# Substitutions in a minibinder against an HTH arsR-type domain-containing protein

The target was an HTH arsR-type domain-containing protein from Gammaproteobacteria.

Target sequence: MDIEIVAKALKELGHPTRLAIYKSVVRAGYKGIAVGGLQEKLDIPGSTLSHHVSGLASAGLISQRREGRTLFCVAEYEKLTSVIGFLQDECCFDEACEEEE

Starting minibinder sequence: DSADEVFNEVVALMRTIVEGLKEGDKEKAKDAARKLAEILEKYPELIPDFFKELGKLLVDIALDQ

Folding the sequences together gives this model.
Amino acid sequence: MDIEIVAKALKELGHPTRLAIYKSVVRAGYKGIAVGGLQEKLDIPGSTLSHHVSGLASAGLISQRREGRTLFCVAEYEKLTSVIGFLQDECCFDEACEEEE
Amino acid sequence: DSADEVFNEVVALMRTIVEGLKEGDKEKAKDAARKLAEILEKYPELIPDFFKELGKLLVDIALDQ
């Protein structure tokens, strides 16, 4: 269902900066990474970072969590797992992996 | 070495990488990523394009320090 949206967003991650942001957030694990930490790590302006983070969030690849004055970016790992499962089902769709009978 | 076996291994390794990254288990993620990278290099024709690209991304994330 959401696979086309996620696939399109991943394909559009051809922008080096947005890809670098996504990689950093995924590698941070459950805890996520503070926006300020991303800014410093990637050495980019806050407005540029905010723009790319918004794009990743709208594609469902990350979410944001506020803890006090700090905003964290957290990867949507369950979406990644669901994408893998959805693609697995699609690849098996033509091979009767579908449980139709 | 059949196409189905290669594909199932790729999927299992991708899931293991995601779990390792999520849990902060770097060794689990790296071990699975090395195995997946080997399969992607040796058997690219047996793997659908989407899985190759997603697999390459996960490998890059897991092994990139």

All structures and binding outcomes described here were computed rather than measured.

## Step 1: D4R, V11I and F50R

Together, D4R, V11I and F50R came out ahead of the starting design in the prediction, and the variant became the current lead. On the binder's first helix, D4R removed a negative charge near target Glu95, plausibly easing repulsion, while the larger Ile11 reached target Ile84 as well as Gln88. On the third helix, F50R gave up packing against target Ala7 and Leu87. The individual contributions could not be separated.

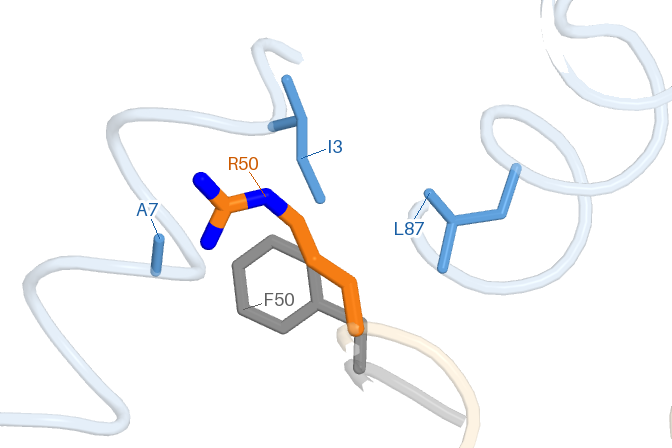
F50R beside target Ile3, Ala7 and Leu87, with the old side chain gray, the new one orange and target residues blue. In every panel, a dashed line is a polar contact in that particular model; the description keeps to bonds found in a majority of the models.

## Step 2: K26Q and I61L

K26Q with I61L was predicted to be tolerated, leaving the current lead in place. K26Q, on the second helix, removed a positive charge near target Arg27. Binder Leu61 retained isoleucine's packing against target Tyr22 and Lys23 and its backbone hydrogen bond to Arg27, but lost Val26, suggesting some latitude in aliphatic shape.

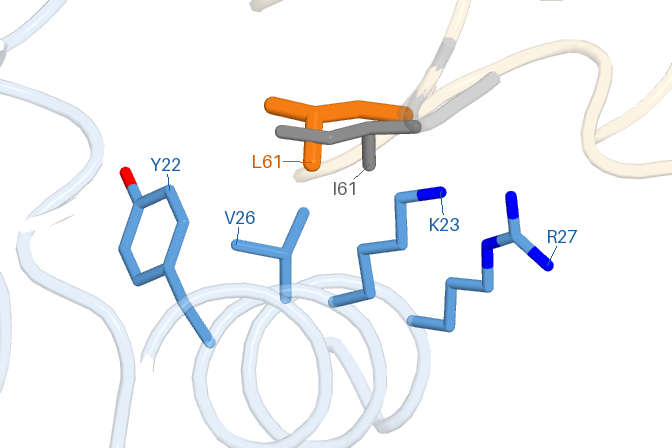
I61L with target Tyr22, Lys23, Val26 and Arg27.

## Step 3: R15M and L21R

The variant carrying R15M and L21R was far less likely to bind, by the model, and could not be placed reliably on the target. In the current lead, Arg15 lay against target Ile84 and hydrogen-bonded to Gln88, while Leu21, also on the first helix, touched target Val26. Methionine could not donate that bond, and arginine may have been ill suited to leucine's nonpolar site.

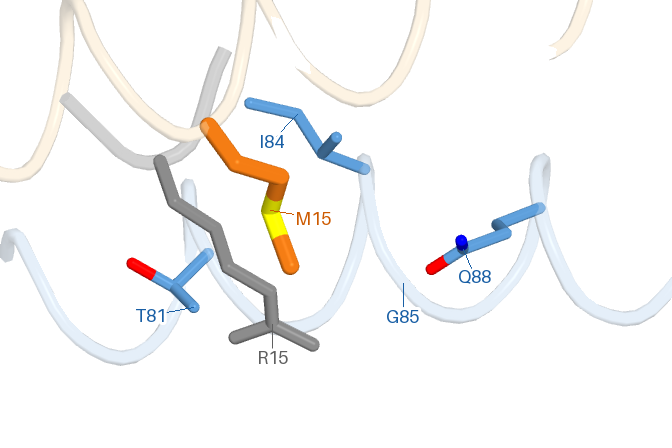
R15M with target Thr81, Ile84, Gly85 and Gln88.

## Step 4: R4Y and F51Q

R4Y and F51Q came out level with the current lead in the prediction and were not retained. Binder position 4 stayed peripheral, grazing target Glu98 instead of Asp94. On the third helix, Gln51 met target Leu87 as phenylalanine had, and binder Leu54 gained packing against Ile84 and Leu87. An aromatic ring at position 51 thus appeared dispensable.

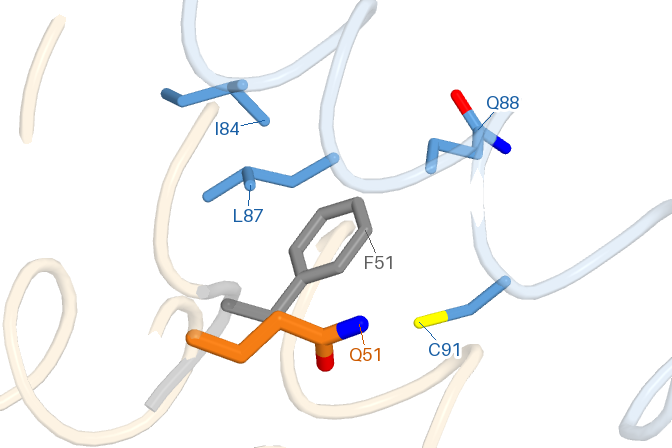
F51Q with target Ile84, Leu87, Gln88 and Cys91.

## Step 5: I11H and R15L

The substitutions I11H and R15L were predicted to be tolerated, and the current lead stood. Binder Leu15 lost arginine's hydrogen bond to target Gln88 but packed against Thr81 and Ile84. Binder His11 kept isoleucine's contacts and formed its own hydrogen bond to Gln88, possibly compensating. Binder Leu54 again settled against target Ile84 and Leu87.

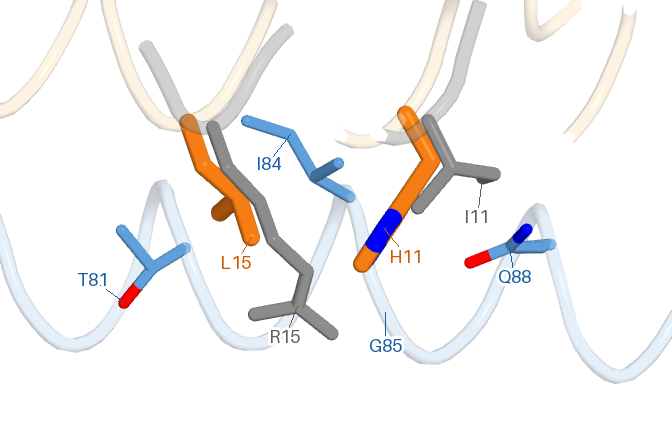
I11H and R15L with target Thr81, Ile84, Gly85 and Gln88.

## Step 6: D60N and A62Y

D60N with A62Y was predicted to be severely damaging. On the third helix, neutral Asn60 still touched target Lys23 but lost aspartate's salt bridge, and Tyr62 only brushed target Arg27, with which Ala62 had formed a backbone hydrogen bond. Binder Lys22 also lost its backbone bond to target Tyr30. These polar losses may have outweighed new packing elsewhere.

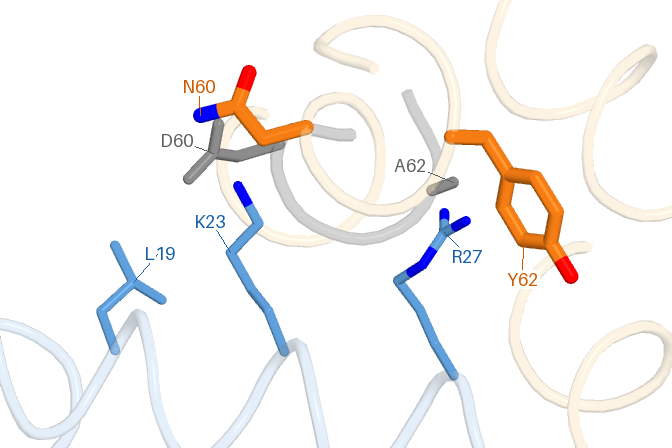
D60N and A62Y with target Leu19, Lys23 and Arg27.

## Step 7: V18Y and K22W

V18Y and K22W came out behind the current lead in the prediction. On the first helix, Tyr18 kept valine's contacts with target Tyr77 and Leu80, while Trp22 preserved lysine's interactions and added packing against target Gly29, Tyr30 and Val74. Elsewhere some contacts formed, but binder Leu21 left target Val26 and binder Ile61 left target Tyr22. The bulky rings may have shifted the fit, although the contacts gave no clear explanation.

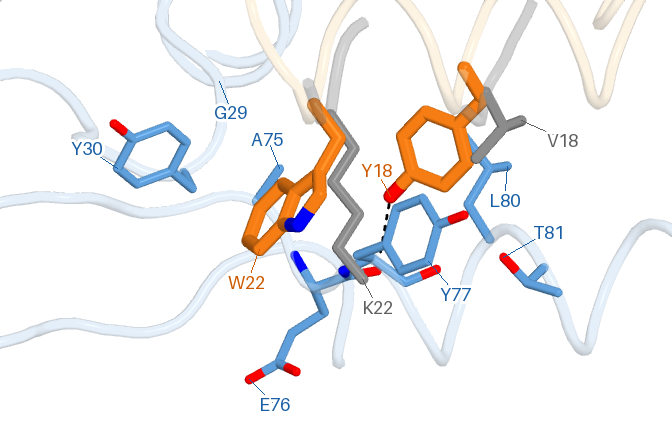
K22W and V18Y with target residues including Gly29, Tyr30, Tyr77 and Leu80.

## Step 8: R50Q, L54F and D64I

With R50Q, L54F and D64I, the binder was about as likely to bind, by the model, so the current lead was kept. Binder Phe54 pressed against target Leu80, Val83, Ile84 and Leu87, which leucine had only skimmed, while binder Gln50 made little contact. D64I exchanged a salt bridge with target Arg27 for a backbone hydrogen bond. Fuller hydrophobic packing and the lost charge pair may have offset each other.

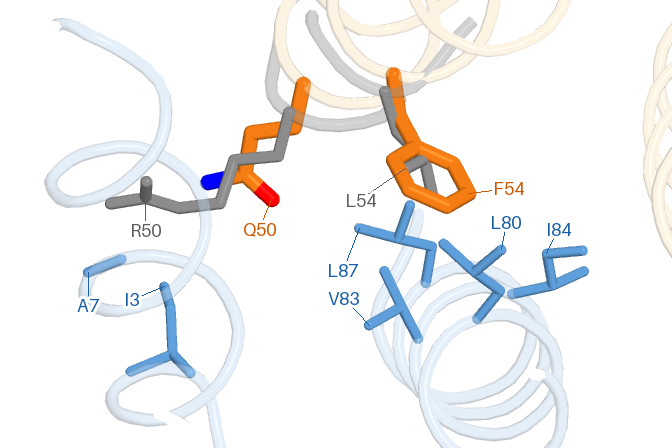
L54F and R50Q with target Ile3, Ala7, Leu80, Val83, Ile84 and Leu87.

## Step 9: K22I and I61E

K22I and I61E fell far behind in the prediction, which yielded no dependable bound arrangement. Binder Ile61 had rested against target Tyr22, Lys23 and Val26, where burying a carboxylate would probably be costly. Binder Lys22 had touched target Tyr77 and shared a backbone hydrogen bond with Tyr30, so its replacement could also have contributed.

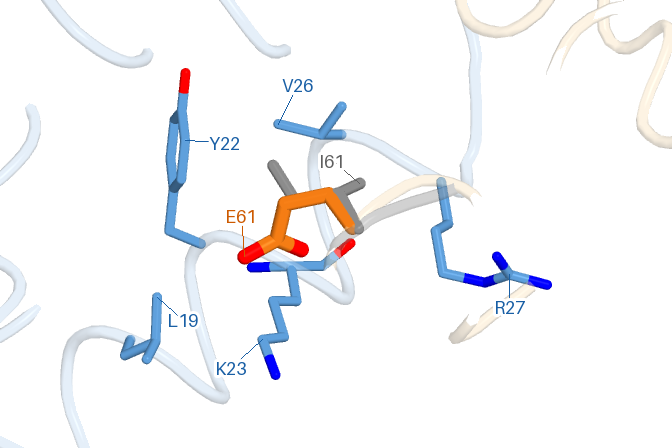
I61E laid onto the earlier design's pose, with target Leu19, Tyr22, Lys23, Val26 and Arg27.

## Step 10: F7L, V18L and I61M

The combination of F7L, V18L and I61M was predicted to be tolerated but was not carried forward. On the first helix, F7L traded target Gln88 and Phe93 for Cys91, and V18L traded target Tyr77 for Ile84 while keeping Leu80. Binder Met61 preserved the packing against target Tyr22, Lys23 and Val26 without the backbone bond to Arg27. These sites seemed able to accommodate other hydrophobic shapes.

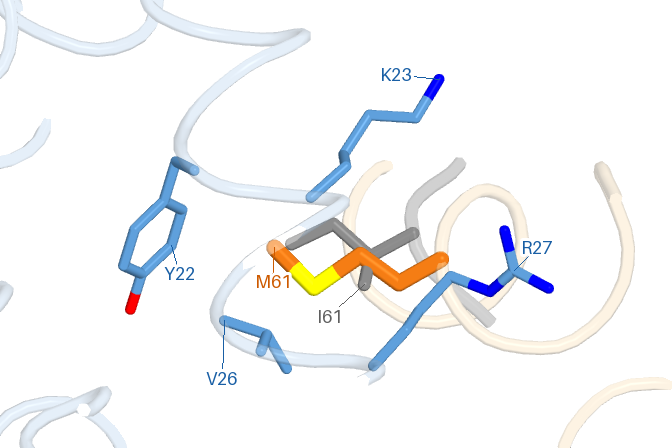
I61M with target Tyr22, Lys23, Val26 and Arg27.

## Step 11: R50F and I61T

R50F and I61T made binding far less likely, by the model, and left the binder's placement uncertain. Binder Arg50 had lacked a stable partner, and phenylalanine there had been compatible with the starting complex. Suspicion therefore fell more on Thr61, smaller and more polar than the isoleucine that had covered target Tyr22, Lys23 and Val26, although it was not tested alone.

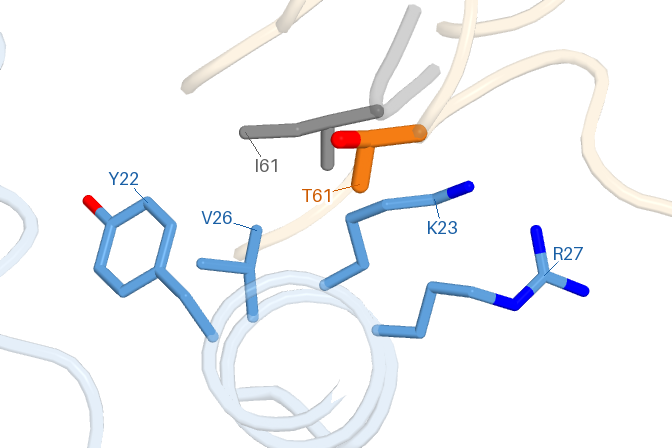
I61T with target Tyr22, Lys23, Val26 and Arg27.

## Step 12: D1S and L57I

D1S with L57I was predicted to be strongly advantageous, and this variant became the current lead. Neither residue at the binder's N-terminus made a lasting target contact. On the third helix, Leu57 had only grazed target Leu10, Leu13, Leu19 and Tyr22, whereas Ile57 packed against Leu13.

Binder Leu21, Leu54 and Ile61 also gained target Tyr77, Leu10 and Leu19, respectively, although Leu21 left target Val26, and Lys22 and Ile61 lost their backbone bonds to the target. Isoleucine's branching near the backbone may have seated the helix better on this hydrophobic surface, but a contribution from D1S could not be excluded.

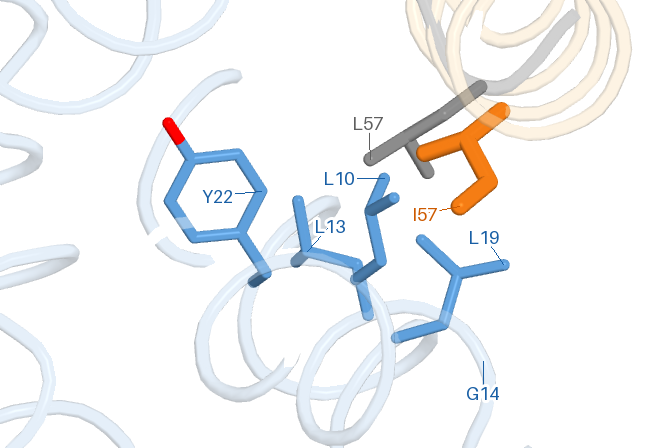
L57I with target Leu10, Leu13, Gly14, Leu19 and Tyr22.

## Step 13: R4E, I57R and D60N

R4E, I57R and D60N were together predicted to be highly damaging, with no trustworthy complex to inspect. In the current lead, Arg4 and Asp60 formed salt bridges with target Glu95 and Lys23, respectively. The substitutions removed both complementary charges and put a long, charged side chain where Ile57 had met target Leu13, any of which might have mattered.

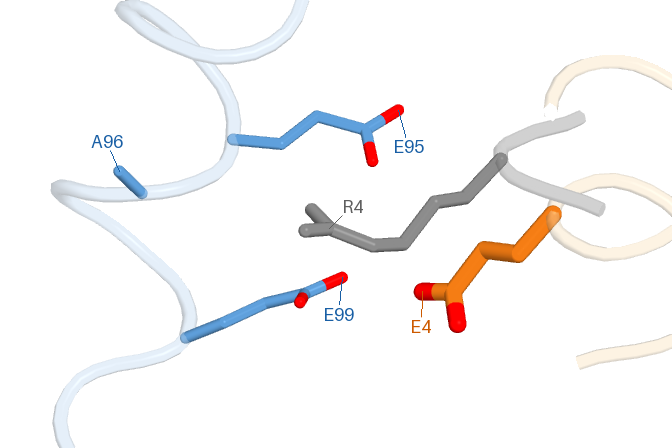
R4E laid onto the earlier design's pose, with target Glu95, Ala96 and Glu99.

## Step 14: D60Y, I61W and Q65W

The prediction placed D60Y, I61W and Q65W behind the current lead. Binder Trp61 extended isoleucine's packing to target Leu13, Val26 and Leu80, and the binder's terminal Trp65 lay against target Arg27. Binder Tyr60 touched target Leu19 and Lys23 but forfeited the salt bridge, and binder Ile57 lost target Leu13. The added aromatic surface apparently did not repay these losses.

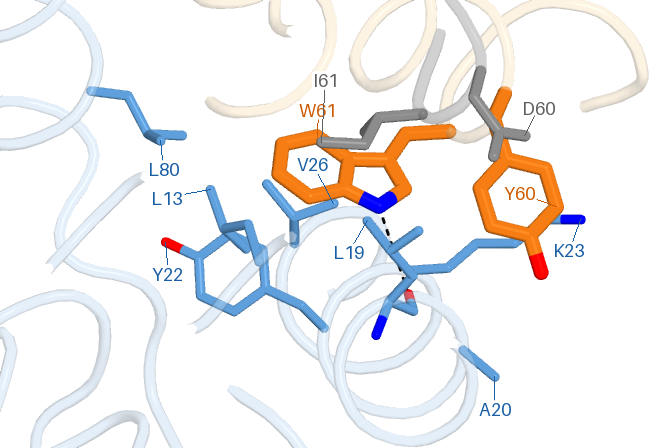
I61W and D60Y with target residues including Leu13, Leu19, Tyr22, Lys23, Val26 and Leu80.

## Step 15: R4E, R50E and L54F

The variant with R4E, R50E and L54F came out far behind in the prediction. In the current lead, Arg50 lay against target Ile3 and Leu87, but the shorter Glu50 scarcely reached Leu87. Binder Phe54 kept target Leu10 and added Leu80, Val83, Ile84 and Leu87, yet binder positions 4 and 64 lost their salt bridges to target Glu95 and Arg27. Reversing both charges near the target's acidic C-terminal region may have been unfavorable, or the ring may have disturbed the helix's seating.

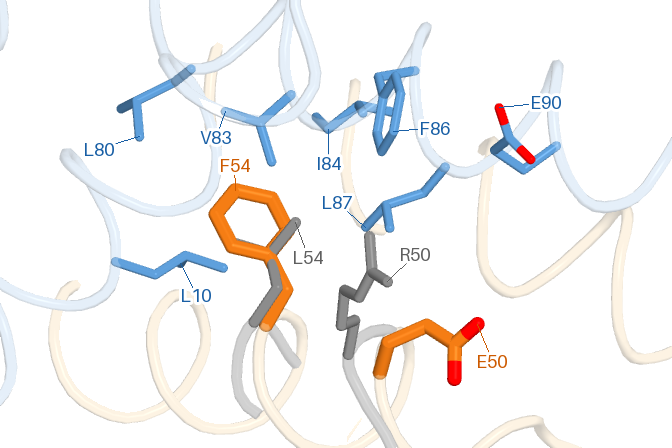
L54F and R50E with target residues including Leu10, Leu80, Val83, Ile84, Leu87 and Glu90.

## Step 16: R4E and F51V

R4E with F51V was predicted to be advantageous and gave the new current lead. Binder Glu4 lost arginine's salt bridge to target Glu95, which suggested that the bridge was not essential. The smaller Val51 kept target Leu87 but released Cys91, which binder Pro48 then contacted, while binder Phe7 gained target Gln88. Reduced bulk may have let these neighbors settle closer, though neither substitution was isolated.

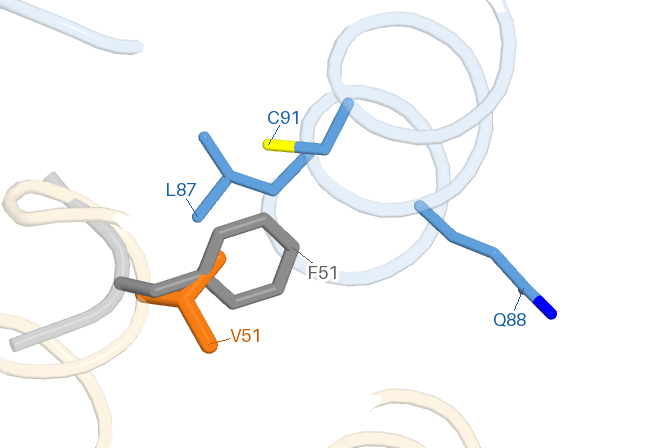
F51V with target Leu87, Gln88 and Cys91.

## The design carrying D1S, D4E, V11I, F50R, F51V and L57I

The best design overall combined steps 1, 12 and 16. By the model, it was far more likely to bind than the starting design, and its interface was predicted with confidence.

Final sequence: SSAEEVFNEVIALMRTIVEGLKEGDKEKAKDAARKLAEILEKYPELIPDRVKELGKILVDIALDQ

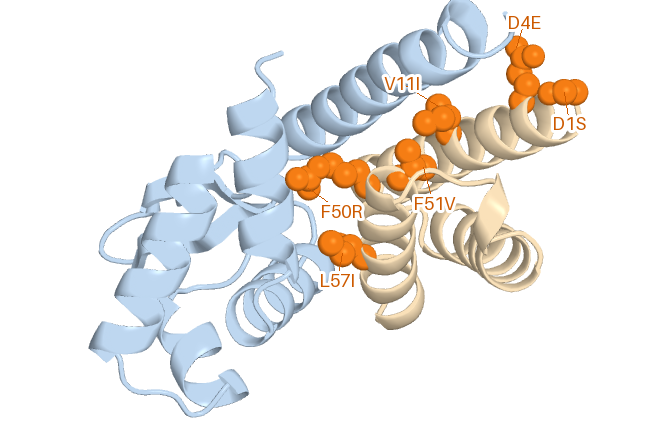
The whole final complex, with the target pale blue, the binder pale orange and side chains differing from the start as orange spheres.

## What the predictions favored

The predictions favored moderately sized hydrophobic side chains on two binder helices, bordered by polar interactions. On the first helix, Phe7, Ile11, Met14, Val18 and Leu21 covered the target surface from Tyr77 to Cys91, and Arg15 hydrogen-bonded to target Gln88, a role that His11 could also fill. On the third, Val51, Leu54, Ile57 and Ile61 lined the surface formed by target Leu87, Leu10, Leu13, Leu19 and Tyr22. Isoleucine was the favored residue at binder position 57, while position 61 accepted isoleucine, leucine or methionine.

Binder Asp60 and Asp64 paired with target Lys23 and Arg27. Every variant lacking Asp60 fell behind, whereas one lacking Asp64 held level. Binder position 4 accepted either charge, and position 51 needed no ring.

Because substitutions were always combined, the cautions remained inferences. The predictions disfavored variants with arginine at binder position 21 or 57, glutamate at 50, glutamate or threonine at 61, or large aromatics at 18 and 22 or from 60 onward, even where those rings added contacts.